A tryptophan on a β-strand, in a patch with a second tryptophan and a pair of isoleucines, marked the site on this target, a cold shock CspA family protein from Nocardia puris. The binder was a nanobody. Every structure and outcome here was computed, and none was confirmed by experiment.

Target sequence: MQAEHTLTPDTEERCGVVVWFNAETGWGIVEDGDLRAIVRRDGLDLTRLRRGTTLQTGQRIAFRVRLRGSDFEAHAVADPDRRQSE

Starting nanobody: EVQLVESGGGVVQPGGSLRLSCAASGSISNIQAMAWYRQAPGKQRELVALILNGGSTRSADSVKGRFTISRVNAKDTVYLQMNSLRPEDTALYYCYMDQLGESGLSFYWGQGTLVTVSS

A model of the two together, with the target as the first chain:
Amino acid sequence: MQAEHTLTPDTEERCGVVVWFNAETGWGIVEDGDLRAIVRRDGLDLTRLRRGTTLQTGQRIAFRVRLRGSDFEAHAVADPDRRQSE
Amino acid sequence: EVQLVESGGGVVQPGGSLRLSCAASGSISNIQAMAWYRQAPGKQRELVALILNGGSTRSADSVKGRFTISRVNAKDTVYLQMNSLRPEDTALYYCYMDQLGESGLSFYWGQGTLVTVSS
């Protein structure tokens, strides 16, 4: 059995948009162009998000991407357009 | 495998209305979301409207109050009612769906239907 390979973060931050996020299950999908990644609640940077533990469809975000198995996973998810977005 | 087929695009004058439809067929399972995206010449594809499995909807600010997404219960068909159309709404409109299947989450796109708003 092959464990999830990498905890090494992607070296670049990207800007994207939330496709959807289900607050009951704690996961959803984000996109940047053709890139599509799974986002989980534990991938949110709660110190840099105005909405806390949830995301809304159409919300612009900054995030990093890593491979988890064969899927992209978003992490360090934050508000994108200010250095002090709180 | 899922196929999405859009219809209802066409040429319409400013202020007019169109209704797009998107029928999903194939190995439909547990749909999580359906949506409409659009891409105008020279621009990035953008989300226009989305409907979640539970019926919640969202629209882009640029179309809010003018476009309404809806889904027919018991059918895998989604509609986009487009009112008060403007020239800047001219674009290729794509249907989108994601679902959970036996192999996890899958994403599907339609071929697109063209909407032209011109006088």

Numbering is sequential along each chain and follows no antibody scheme. That first tryptophan, target W20, was surrounded by residues from all three binder loops (CDRs), while the binder's framework met target E31, D34 and R36. All replacements were made in the binder, each time in the best design so far, called the parent.

The first design combined D98Y and F107Q in CDR3. D98 had lain against target W20 and hydrogen-bonded to it, and F107 had rested on target I29 and R36. The pair was a predicted loss for binding. No reliable pose emerged, so the cost could not be traced to either replacement.

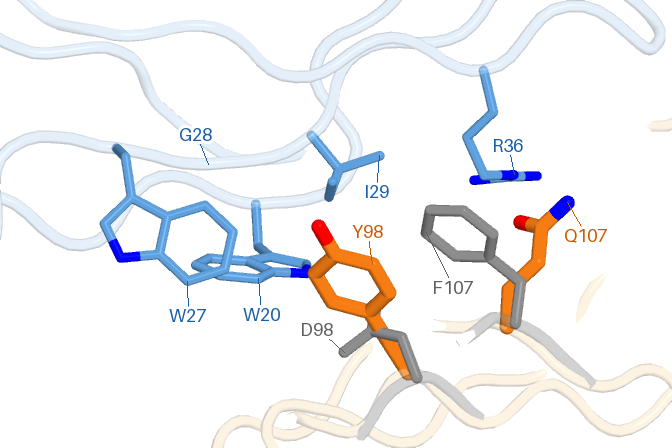
D98Y and F107Q overlaid on the parent's pose near target W20, I29 and R36, with old side chains gray, new ones orange and target residues blue. In every panel, a dashed line is a polar contact in that particular model; the description keeps to bonds found in a majority of the models.

G54N changed a CDR2 glycine that had no lasting contact with the target. The predicted effect on binding was favorable, and this design became the parent. The asparagine made no lasting contact either, leaving the gain unexplained.

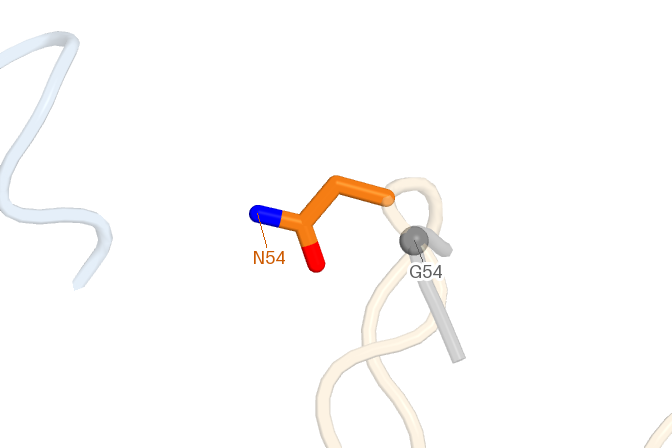
G54N, with no target residue near enough to draw.

Next, D98N altered the hydrogen-bond partner of target W20, and L105M replaced a CDR3 leucine lying on target W27, I29 and I38. The variant was expected to be far less able to bind. It could not be placed with confidence, and this design alone could not separate the two changes.

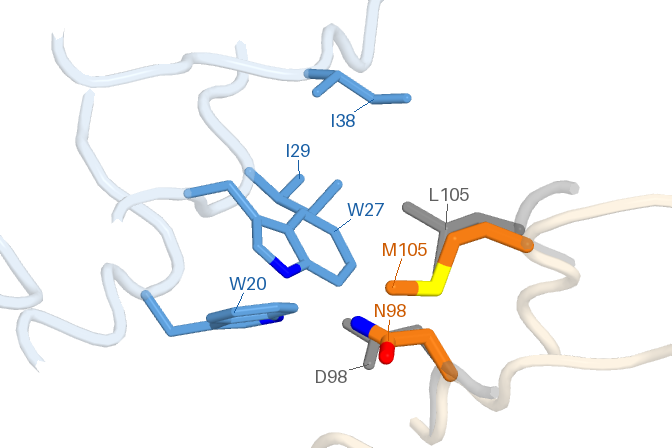
D98N and L105M overlaid on the parent's pose, with target W20, W27, I29 and I38.

A33T enlarged a CDR1 alanine that sat against target W20. It was a large computed loss for binding. The pose became uncertain, perhaps because a branched side chain did not fit where a methyl group had met the ring.

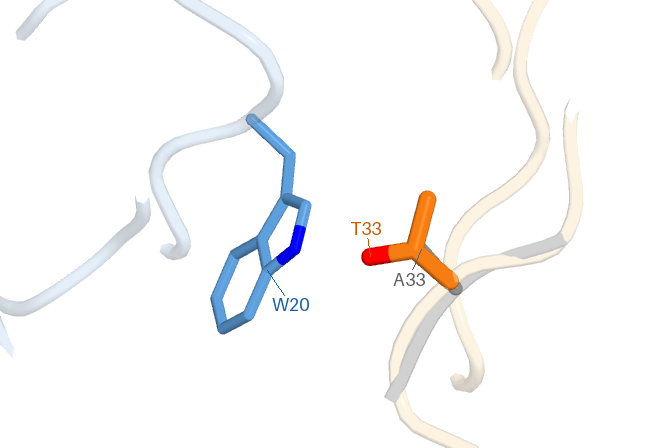
A33T overlaid on the parent's pose beside target W20.

A33G removed that methyl group from beside target W20, while R58S shortened a CDR2 arginine touching target T57. The prediction was strongly unfavorable, with no dependable pose. Glycine may have left a gap or loosened the loop, though the serine could also have contributed.

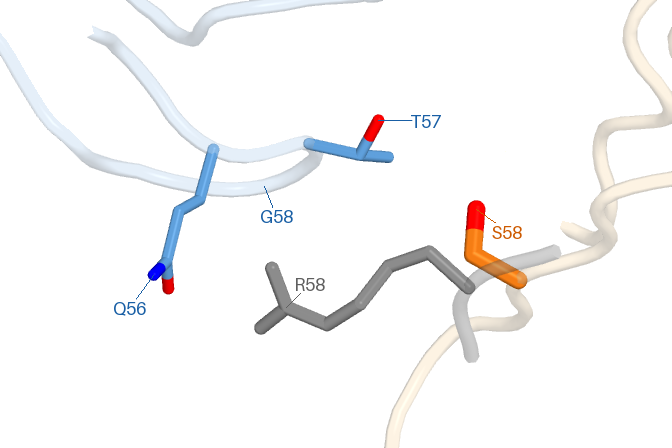
Binder replacement R58S with target Q56, T57 and G58.

D98N then appeared alone, at the aspartate bonded to target W20. The binder was predicted to be much less able to bind, and its placement was unclear. Asparagine is nearly the same size but uncharged, which suggested that the carboxylate mattered as an acceptor for the tryptophan's ring NH. This replacement could by itself have accounted for the earlier loss alongside L105M.

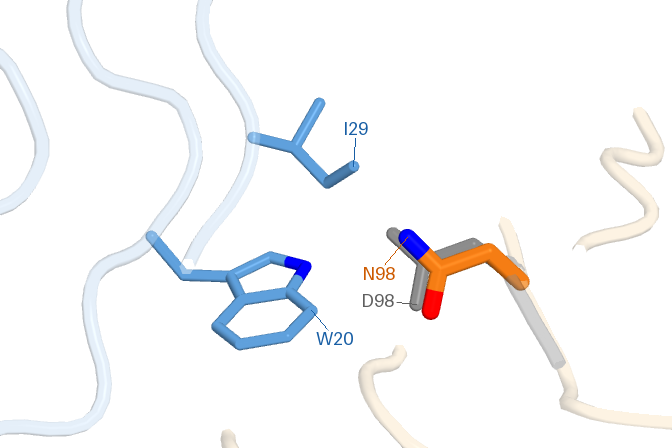
D98N overlaid on the parent's pose, with target W20 and I29.

Q32H replaced a CDR1 glutamine spanning target W20 and W27, and F107S took away the ring on target I29 and R36. Together they were a large predicted loss for binding. No trustworthy pose resulted. Serine probably covered less of the target, but the histidine's share was unknown.

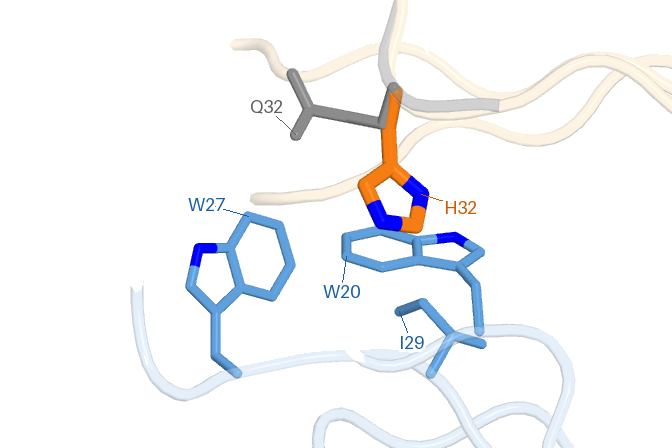
Q32H overlaid on the parent's pose, with target W20, W27 and I29.

Q32L and F107K changed the same residues, one against both target tryptophans and the other against target I29 and R36. The computed verdict was strongly unfavorable, and the pose was again unresolved. A lysine near target R36 might have brought like charges together, although neither replacement was tested alone.

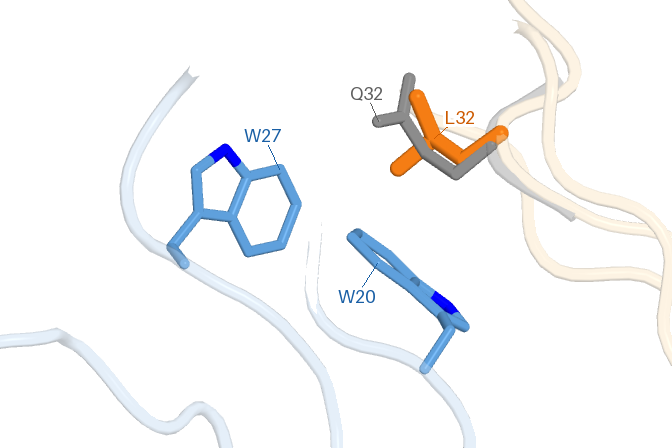
Q32L overlaid on the parent's pose between target W20 and W27.

L50T replaced a CDR2 leucine on target V19 and W20, and L105I reshaped the side chain on target W27, I29 and I38. The variant was predicted to be far better able to bind, and it became the parent. T50 now touched and hydrogen-bonded to target T57, I105 kept the leucine's partners, and binder R58 gained a hydrogen bond to target Q56. The new polar contacts were a plausible cause, but a better fit at 105 may also have helped.

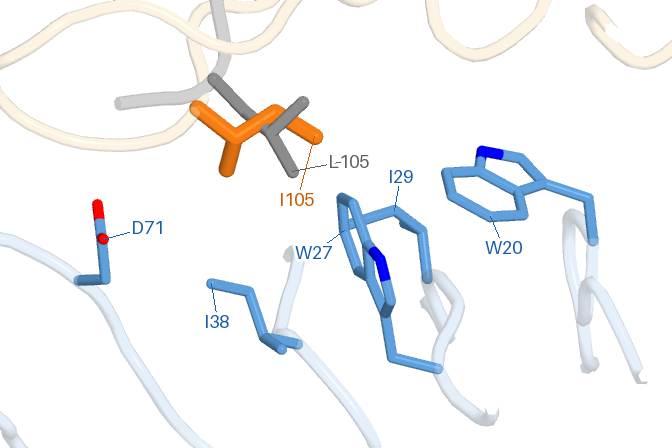
L105I among target W20, W27, I29, I38 and D71.

Q32Y put a ring where glutamine had met target W20 and W27, and L100W enlarged a CDR3 leucine that only grazed target W27. This was a modelled loss for binding. Y32 still reached both tryptophans, whereas W100 found no stable contact, so the added aromatic bulk apparently bought nothing.

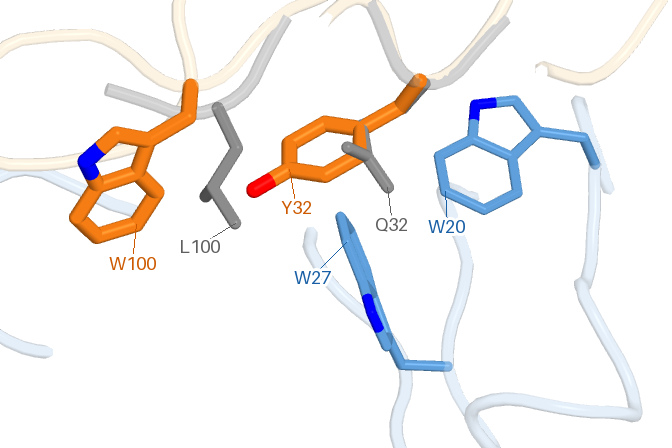
Q32Y and L100W with target W20 and W27.

L100F, at the fringe of target W27, came with F107S, at the contact with target I29 and R36. The predicted effect was unfavorable. F100 remained marginal, while S107 lost target I29 and only brushed R36. That missing packing was the likelier cause.

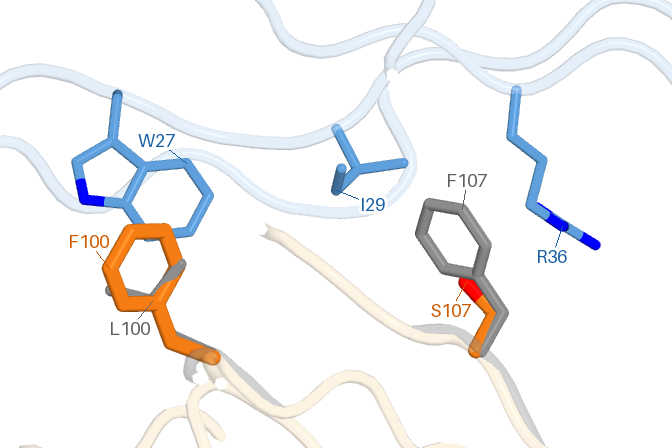
L100F and F107S with target W27, I29 and R36.

A33F changed the alanine against target W20, and Y96M replaced a CDR3 tyrosine lying on target R36. The design was expected to bind far less well and had no reliable pose. Crowding at 33 would agree with the threonine result, though losing the tyrosine ring may have added to the cost.

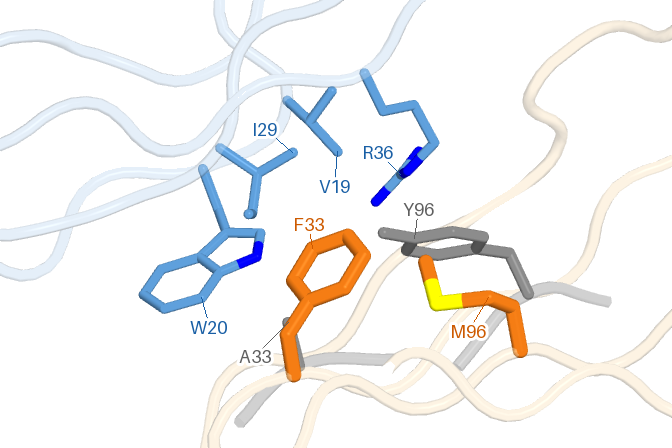
A33F and Y96M with target V19, W20, I29 and R36.

R58K replaced the arginine that bonded to target Q56 and touched T57, while I105M put an unbranched chain where isoleucine had met target W27, I29 and I38. The pair was a predicted gain for binding and became the parent. K58 kept only the T57 contact. M105 held all the hydrophobic partners and added a backbone hydrogen bond to target D71. Methionine's flexibility may have let the loop settle closer, though its effect was not isolated.

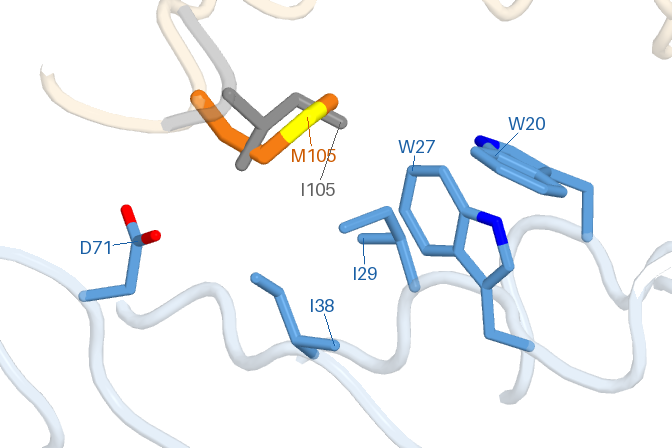
I105M among target W20, W27, I29, I38 and D71.

K58N removed the charge from the residue resting on target T57. The computed effect was about neutral, and the parent was kept. N58 still touched T57, and binder N54 gained a hydrogen bond to target E24. A positive charge at 58 therefore seemed dispensable in this setting.

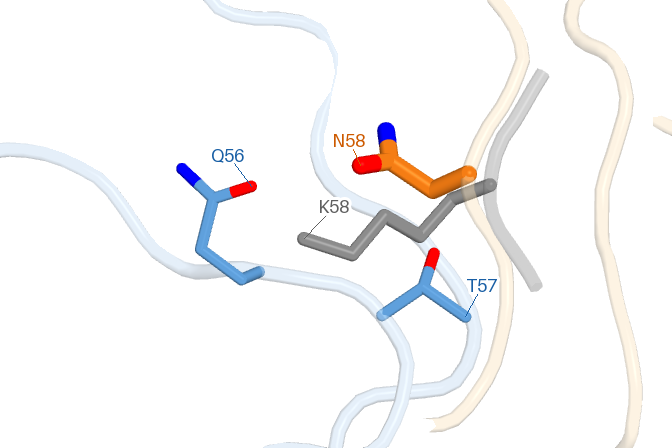
K58N beside target Q56 and T57.

L52F enlarged a CDR2 leucine nestled against target W20 and N22. The variant was predicted to be much less able to bind. Its pose was uncertain, possibly because the rigid ring could not fit the leucine's space.

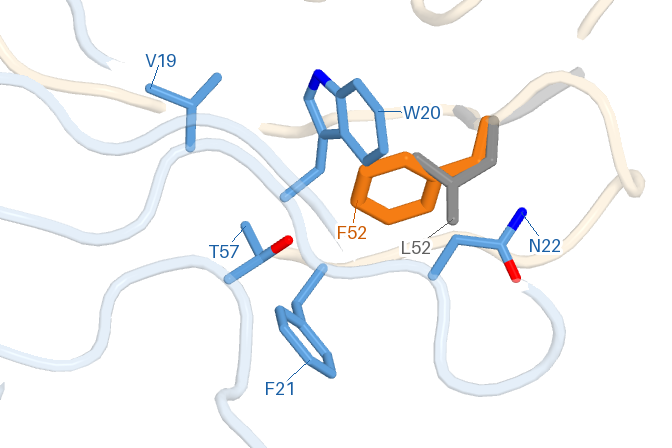
L52F overlaid on the parent's pose, with target V19, W20, F21 and N22.

G104Y replaced a CDR3 glycine skimming target S70 and D71, and M105V shortened the residue that covered target W27, I29 and I38 and bonded to D71. They were a large modelled loss for binding, with no dependable placement. The loop may have needed glycine's freedom, or valine may have been too short.

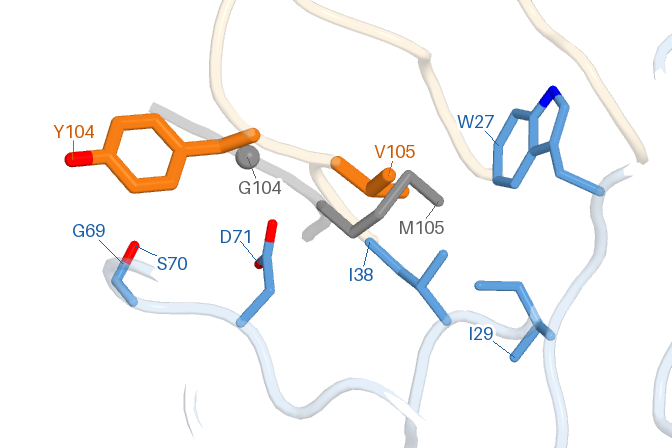
G104Y and M105V with target W27, I29, I38, S70 and D71.

N54L changed an asparagine in light contact with target N22 and E24, and Y96F removed the hydroxyl from the ring on target R36. The prediction was strongly unfavorable. With the pose unresolved, no contacts could show which polar group had mattered.

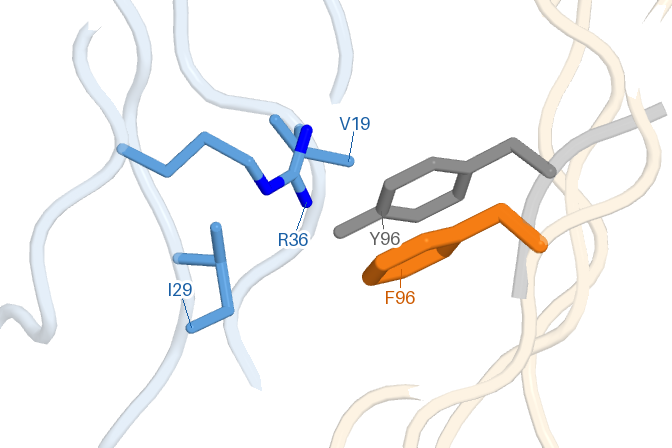
Y96F with target V19, I29 and R36.

A33V branched the side chain against target W20, and N53D charged a CDR2 residue that grazed target N22. The binder was expected to be far less able to bind and could not be positioned reliably. Valine resembles threonine in shape, so crowding was again plausible, although the new charge could have contributed.

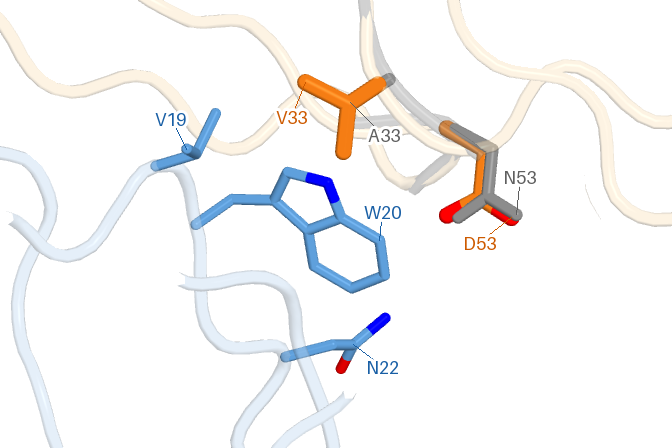
A33V and N53D overlaid on the parent's pose, with target V19, W20 and N22.

F107L exchanged the ring on target I29 and R36 for an aliphatic side chain. It was a large predicted loss for binding, without a convincing pose. Hydrophobicity alone seemed insufficient, perhaps because a flat ring lies well against arginine. Serine had cost less alongside L100F in an earlier parent, so the penalty probably depended on context.

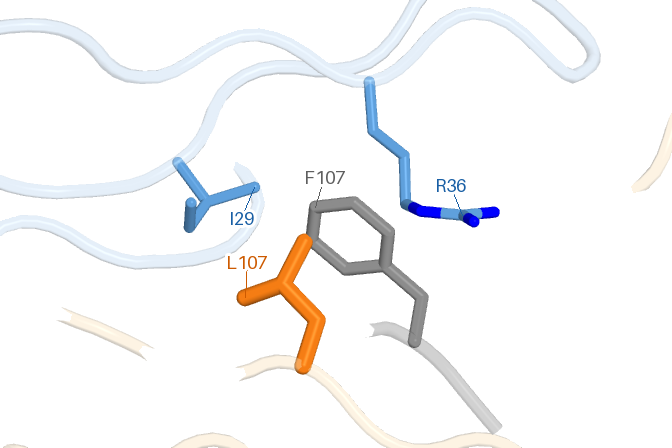
F107L with target I29 and R36.

The best design overall came from the R58K and I105M step, and it differed from the start by L50T, G54N, R58K and L105M. Its predicted binding was far better than the starting nanobody's, although its modelled interface was only moderately confident.

Final sequence: EVQLVESGGGVVQPGGSLRLSCAASGSISNIQAMAWYRQAPGKQRELVATILNNGSTKSADSVKGRFTISRVNAKDTVYLQMNSLRPEDTALYYCYMDQLGESGMSFYWGQGTLVTVSS

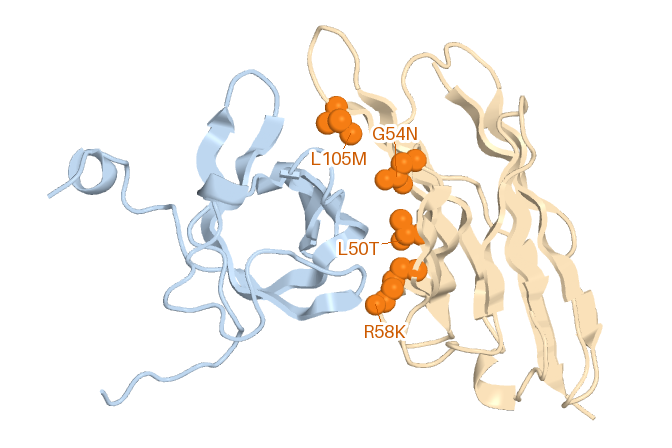
The final complex, with the target pale blue, the binder pale orange and side chains that differ from the start as orange spheres.

The predictions favored, above all, a close fit around target W20, supplied by alanine at binder position 33, leucine at 52 and a hydrogen-bonding aspartate at 98, with Q32 reaching across to target W27. On target W27, I29 and I38 they favored a sizeable aliphatic residue at 105, methionine in the best design. Target R36 was best served by binder Y96 and F107, alongside the untested framework residues Y37 and W109.

The edge near target T57 allowed more variation. Lysine and asparagine did about equally well at binder position 58, and threonine at 50 accompanied the largest gain, although its hydrogen bond was absent from the final model. The predictions argued against adding bulk at 33 or 52, neutralizing 98 or removing the ring at 107. On the weaker evidence of paired replacements, they also disfavored glycine at 33, changes at 32 or 96, aromatics at 100 or 104, and valine at 105.